Nanobody edits against a Spiroplasma thiazole biosynthesis protein

The target is the 4-methyl-5(B-hydroxyethyl)-thiazole monophosphate biosynthesis protein from Spiroplasma.

Target sequence: MANVAVFLANGFEETEMVATVDVIRRAESKFKGSFPIVDLVSITDKIQVIGGHNITINADKTISEINFDNYDCFILPGGVPGVPNLMESEVLMKNLKEQASKDKVMAAICAAPQILGKLGLVDNVEVTHYPGSDEFLDKAVKKPHYRAIADGNIITGCSIGGALHFGLQIVDHFTSTEQMLEIQQSLVLNE

Starting nanobody, numbered sequentially along the chain: QVQLQESGGGLVQAGGSLRLSCTVSGRISSNRYMGWFRQAAGKGREFVAAMNWRIGSTYHTDSVKGRFTISKDSAKNTMYLQMNSLKPEDTAVYYCAHENGSLFLEIDEGYDNWGQGTQVTVSS

Structure prediction before any mutation:
């Protein structure tokens, strides 16, 4: 059981966010109570957030309306300028560092793993990331050929092509192996 | 990196029991799975069971549910497969393997390191 917050900045990667949330919400639909809250959280003062490819998403809340302590998992989508915009939010960065010290799960995809590096959360942690987007990841164990990796409370995904795998790693973390495999099968990934 | 060694195989009569061990040298990432596979003569390698190393959750293929139990001893860095109510159809070389992070637990391509295998022979 886990409450999930997904942080949206203008310029976020729409497909990464939607694919990840879709997988998690499939798990809640199939196994009621597994993810009772999955909130899309705008880091701005507006509910409408414009993605990097001009798809507008209505968030559920703004960052000023949430209590970070109520969540178990924090998800950072990729995208440019989405990732720089997330990094520039002092409120987000301060609260994520505080929540990481409480053993909460930090999940980041594409260019967003650099955020976890900047927060100092990935020393000797296995991570994947978008090729070339590895600023602040010098102390991580970089696995750039993986679609998604979980290591402790850190979950990372490579890019849009790994977004479904990234969502499955999050589901696996908070559910049972059998439940995760049922969701995986429903996605028809055929690898 | 990760090196795997199976032991505990042998000859047993139908209805008997064996416990296989898989000793792991090296680092297992805490969220990775360890798995057991088997290969009967003239057949492809097939999935038996897997365990998430961090949380200990397990998954068994239908043909062994209720008869085989996967477990671990974290202090010894060792995984076990307790095999009860053995049938001649369980005769195979048994392999342990380290999952590659893909979560494709039931196929060879989901694993990046393999042990050498241990023979289990169940006589009728």

Every structure and binding effect described here is a computed prediction, and none has been measured.

1. The first mutant, N52K in CDR2, is predicted to bind more tightly than the starting design. N52 only grazes the target's helical D172, whereas K52 forms a salt bridge with that residue and a hydrogen bond to its backbone. The long, positively charged side chain seems to gain enough here to outweigh two lost hydrogen bonds, from binder R54 to target H173 and from binder S57 to target T177. This mutant becomes the current lead.

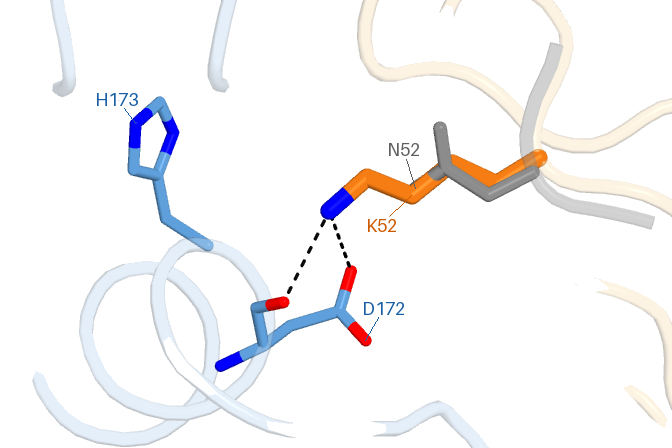
N52K beside target D172 and H173, with the old side chain in gray, the new one in orange and target residues in blue. Only one of the repeated predictions is pictured each time, with dashes for its possible hydrogen bonds; the text counts only contacts that most of the models share.

2. Y33I in CDR1, together with R54S in CDR2, is strongly disfavored by the calculation, and both edits are dropped. In the current lead, Y33 lies against target D172 and T177 and hydrogen bonds to both, while R54 merely brushes target G152. The mutant has no reliable predicted pose. Isoleucine lacks both the ring and the hydroxyl of tyrosine, which makes Y33I the likelier cause, although the paired edits cannot be judged separately.

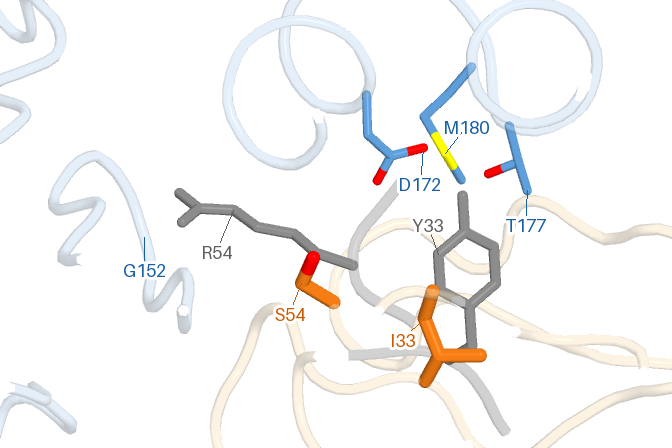
Y33I and R54S, shown with target G152, D172, T177 and M180.

3. With Y33T alone, the nanobody is much less likely to bind, by the model. No dependable pose emerges, so Y33 stays. Threonine has a hydroxyl, but holds it much closer to the backbone and offers little surface for packing. The contacts with target D172 and T177 probably need the reach and flat ring of tyrosine, which would also fit the isoleucine result.

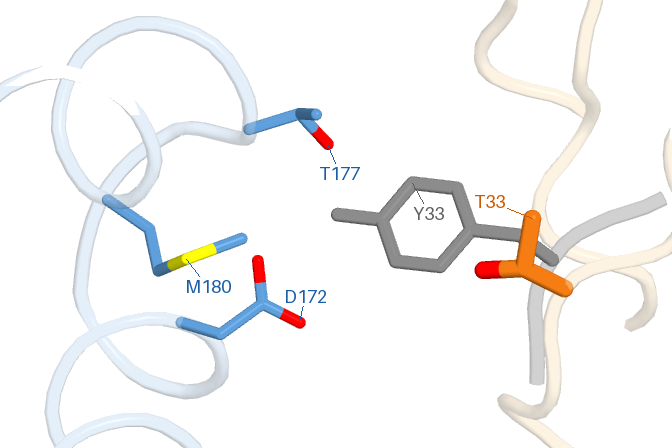
Y33T next to target D172, T177 and M180.

4. K52Y, in CDR2, is far inferior to the current lead by the score. It gives up the lysine that pairs with target D172 and bonds to its backbone, and the model cannot place the mutant with confidence. Tyrosine is uncharged, as the original asparagine is, yet asparagine does allow a pose. That suggests the bulky ring is a problem on top of the lost charge. K52 is kept.

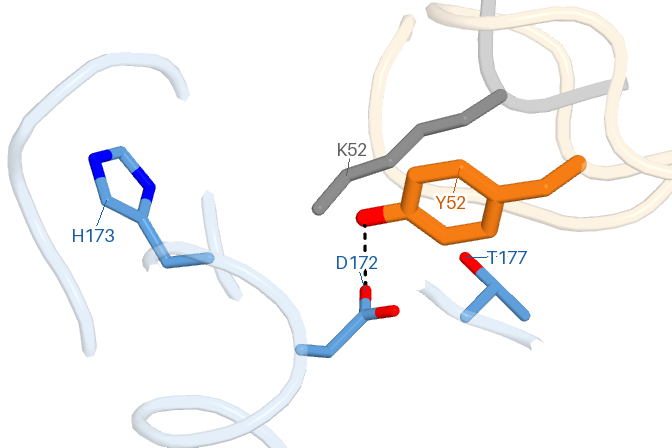
K52Y with target D172, H173 and T177.

5. The calculation rates Y59R, in CDR2, about level with the current lead. Y59 rests on target T177, E178 and L181. Arginine keeps the packing against the last two and adds a salt bridge to E178, but loses T177. Elsewhere, binder S57 regains its hydrogen bond to T177, binder S29 switches from target E126 to D151, and binder S30 loses its bond to the target G152 backbone. These gains and losses appear to cancel, and the edit is not carried forward.

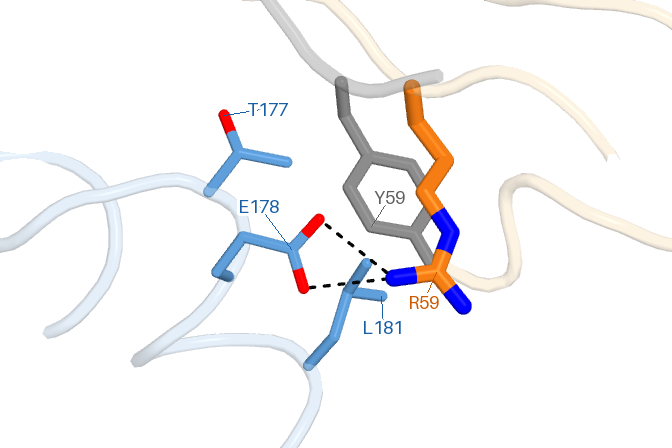
Y59R alongside target T177, E178 and L181.

6. L105M, in CDR3, is predicted to bind far more weakly and is discarded. L105 makes a hydrophobic contact with L181 on a target helix, and with methionine there is no trustworthy pose. One contact does not readily explain so large an effect from so mild an edit. Perhaps the branched leucine fits the surface, or supports the loop, in a way that a more flexible, unbranched chain cannot.

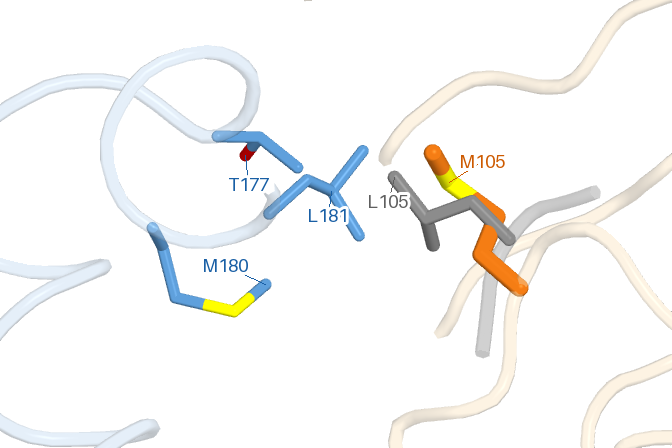
L105M near target T177, M180 and L181.

7. L103V, also in CDR3, leaves the nanobody much less likely to bind, by the model. L103 nestles among target L168, Q169, D172 and M180, and its backbone hydrogen bonds to target Q184. The valine mutant yields no convincing pose. Valine is still hydrophobic, but it is a carbon shorter and branches next to the backbone, so it probably cannot fill the same space. The current lead keeps its leucine.

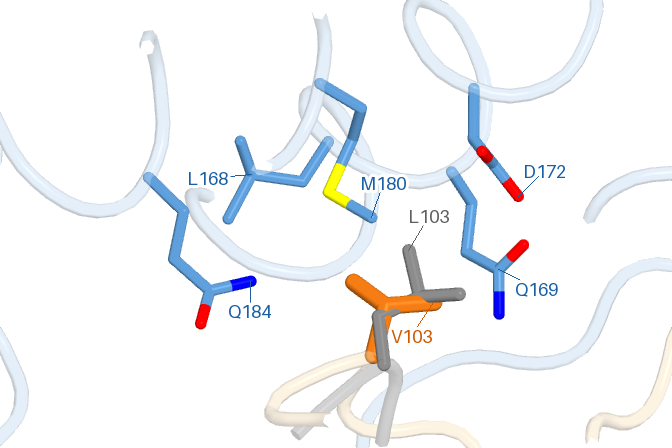
L103V among target L168, Q169, D172, M180 and Q184.

8. S29Y, in CDR1, makes no real difference by the score. Tyrosine retains the serine's hydrogen bond to target E126 and adds packing against target E126 and D151. Binder R27 gains a hydrogen bond to the target N124 backbone and binder S57 gains one to target T177, while binder Y59 loses its packing on target E178. This polar patch seems to accept a large ring without rewarding it, and S29 stays.

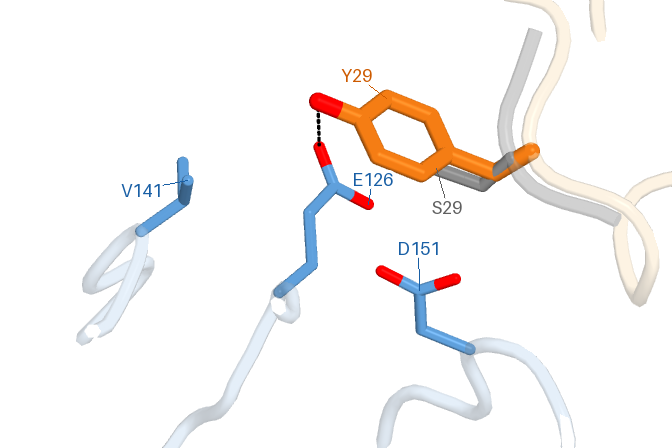
S29Y with target E126, V141 and D151.

9. The CDR3 pair N100T and G101P is favored by the calculation. N100 packs against target Y146, which T100 hardly reaches. P101 preserves the glycine's backbone hydrogen bond to target Q169 and brings its ring against target Y146 and I149. Binder S57 also recovers its bond to target T177, while binder N31 loses packing on target G152. Proline plausibly helps by covering a hydrophobic patch and stiffening the loop, but neither edit is tested alone. Both go into the current lead.

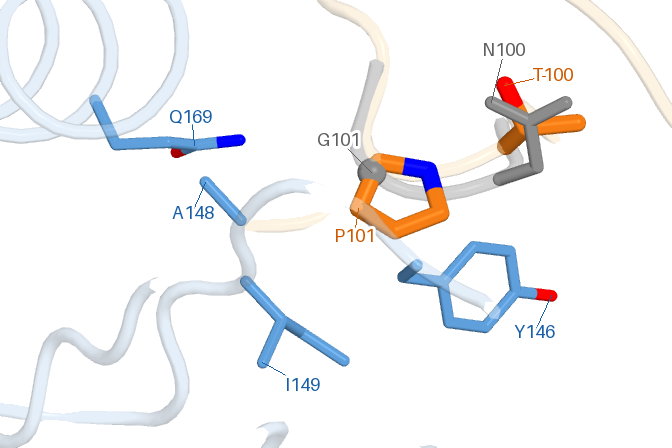
N100T and G101P beside target Y146, A148, I149 and Q169.

10. E99A, near the base of CDR3, is superior to the current lead by the score and is carried forward. Neither glutamate nor alanine makes a lasting contact with the target, so contacts do not explain the gain. Removing a negative charge may suit a site that includes the acidic target residues D151 and D172, or alanine may help the loop adopt its bound shape.

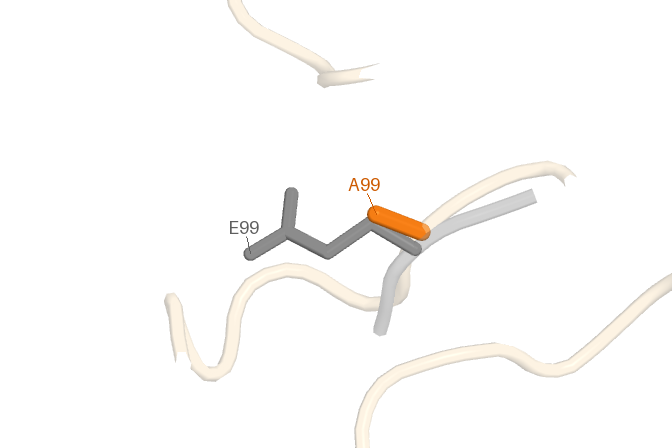
E99A, with no target residue close enough to be drawn.

11. L103Y, in CDR3, is predicted to bind much more weakly than the current lead. The model finds no reliable pose once the leucine's contacts with target L168, Q169, D172 and M180 are disturbed. Tyrosine is larger and more rigid, with a polar tip, and it may not fit between these helical residues. Taken with the valine result, this suggests a need for a particular shape. L103 is retained.

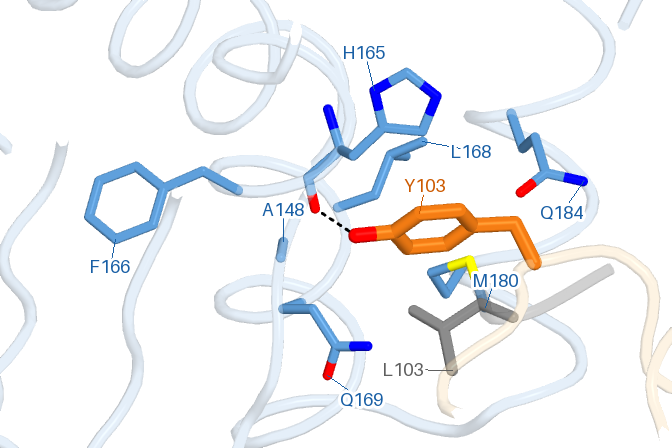
L103Y surrounded by target residues including H165, F166, L168, Q169, M180 and Q184.

12. The calculation heavily disfavors L103G as well, and it is set aside. Glycine removes the whole side chain that sits against target L168 and M180, and the mutant cannot be placed reliably. Its backbone could in principle still bond to target Q184, but an empty pocket and a floppier CDR3 probably leave little to hold it there.

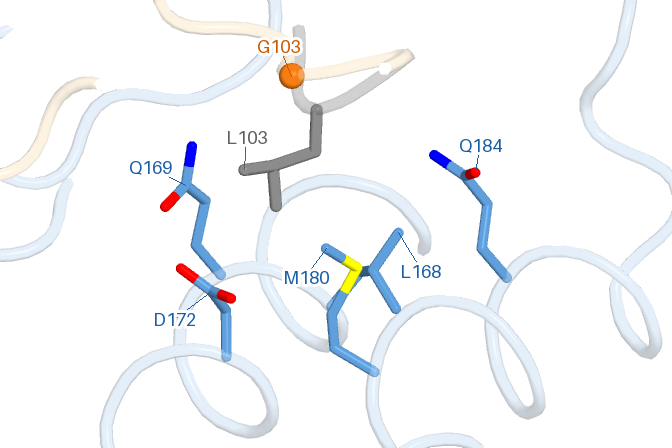
L103G laid onto the earlier design's pose, with target L168, Q169, D172, M180 and Q184.

13. I107R, in CDR3, makes the nanobody more likely to bind, by the model, and joins the current lead. I107 has no persistent contact with the target, whereas R107 reaches the backbone of target E191, at the end of the sequence shown, and hydrogen bonds to it. Arginine's length and donor groups seem to put an unused position to work. Its charge may also suit this acidic chain end, although no salt bridge is seen.

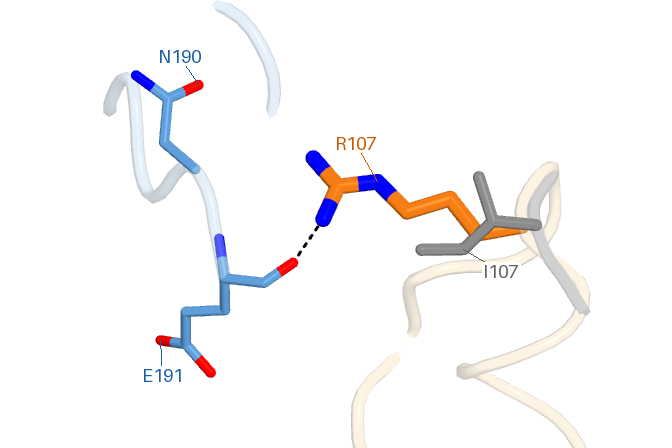
I107R next to target N190 and E191.

14. By the score, F104N in CDR3 is far inferior to the current lead. F104 lies across target Q184, L189 and E191, but asparagine only skims Q184 and E191 and loses L189 altogether. A new salt bridge between binder K65 and target E178 does not make up for it. The likely reason is that a small polar amide cannot replace the broad nonpolar face of the ring, so F104 stays.

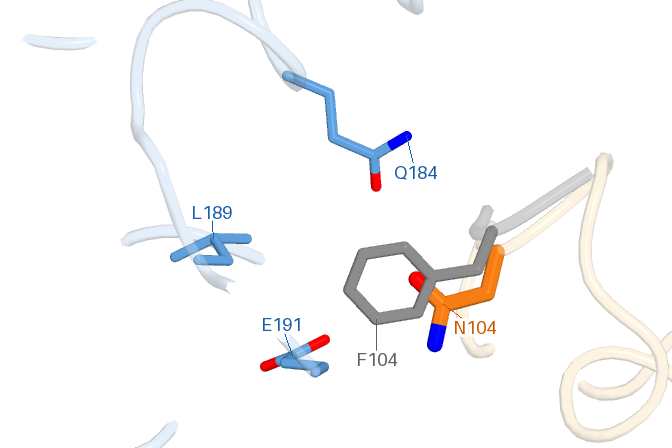
F104N with target Q184, L189 and E191.

15. I55K, in CDR2, is predicted to bind about as tightly as the current lead and is not adopted. Isoleucine makes no regular contact with the target, and lysine only just reaches target H173. Unlike K52, this lysine finds no acidic partner, which suggests that extra positive charge is not enough by itself.

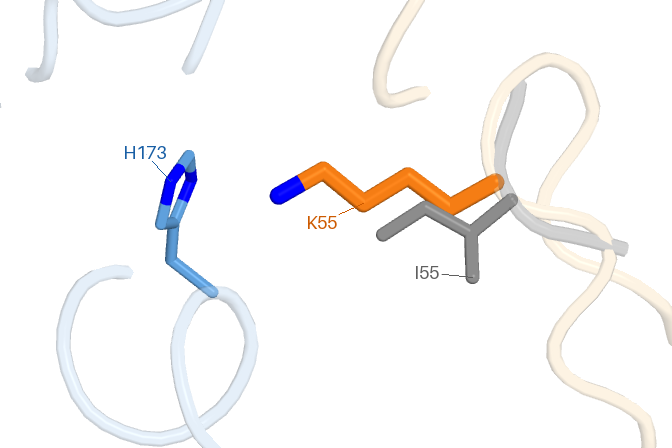
I55K near target H173.

16. G110S, in CDR3, is neither favored nor disfavored by the calculation. Neither residue keeps up a contact with the target. Elsewhere, binder K65 forms a salt bridge with target E178 and binder R107 packs against target E191, while binder R32 comes close to the like-charged target K143. These shifts may offset each other or simply matter little. The current lead keeps G110.

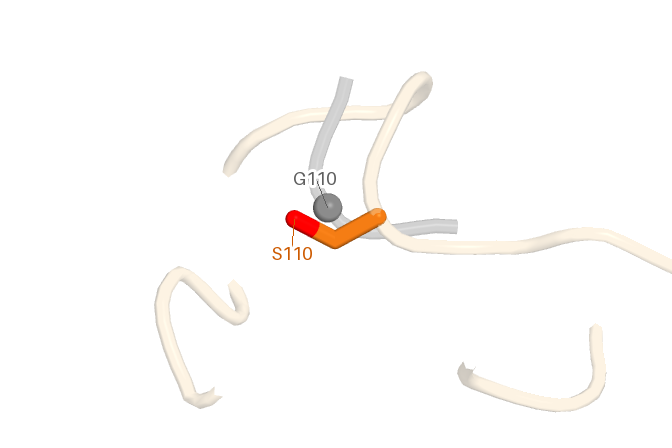
G110S, with no target residue near enough to appear.

17. With P101I in CDR3, the model considers binding much less likely, and the edit is dropped. P101 sits against target Y146 and I149 with its backbone bonded to target Q169, whereas the isoleucine mutant has no dependable pose. Hydrophobicity alone is apparently insufficient. Since glycine also supports a pose here, in the earlier designs, isoleucine may be too bulky or may resist a backbone conformation that both glycine and proline allow.

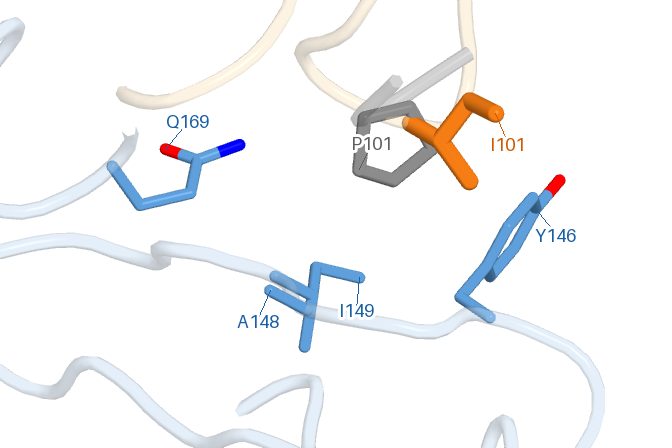
P101I laid onto the earlier design's pose, with target Y146, A148, I149 and Q169.

The best design overall is the one from mutant 13, carrying N52K, E99A, N100T, G101P and I107R. It is far superior to the starting nanobody by the score, and its interface is predicted with confidence.

Final sequence: QVQLQESGGGLVQAGGSLRLSCTVSGRISSNRYMGWFRQAAGKGREFVAAMKWRIGSTYHTDSVKGRFTISKDSAKNTMYLQMNSLKPEDTAVYYCAHATPSLFLERDEGYDNWGQGTQVTVSS

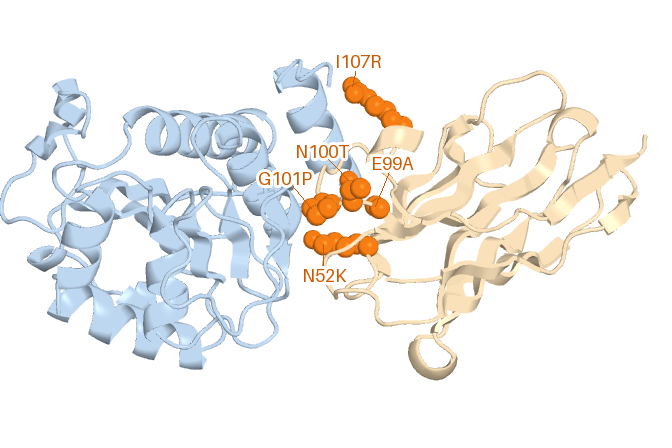
The whole final complex, with the target in pale blue, the binder in pale orange and the side chains that differ from the start as orange spheres.

For this target, the predictions favor a closely fitted nonpolar stretch of CDR3. Binder position 103 suits leucine, lodged among target L168, Q169, D172 and M180. Position 104 suits a phenylalanine ring across target Q184, L189 and E191, and position 105 a leucine against target L181. Proline at 101, introduced together with T100, covers target Y146 and I149. Beside this stretch, the predictions favor two binder residues converging on target D172: a tyrosine at 33 that also engages target T177, and a lysine at 52 that supplies the opposite charge. They also favor alanine over glutamate at 99, and an arginine at 107 that reaches the target E191 backbone.

The edits to avoid, by the model, are those that alter the fit at these core positions: smaller or larger residues at 103, a small polar residue at 104, methionine at 105, isoleucine at 101, a short side chain at 33 or a bulky ring at 52. Binder positions 29, 55, 59 and 110 tolerate the edits tried, but none brings a predicted gain, even where it adds packing or a salt bridge.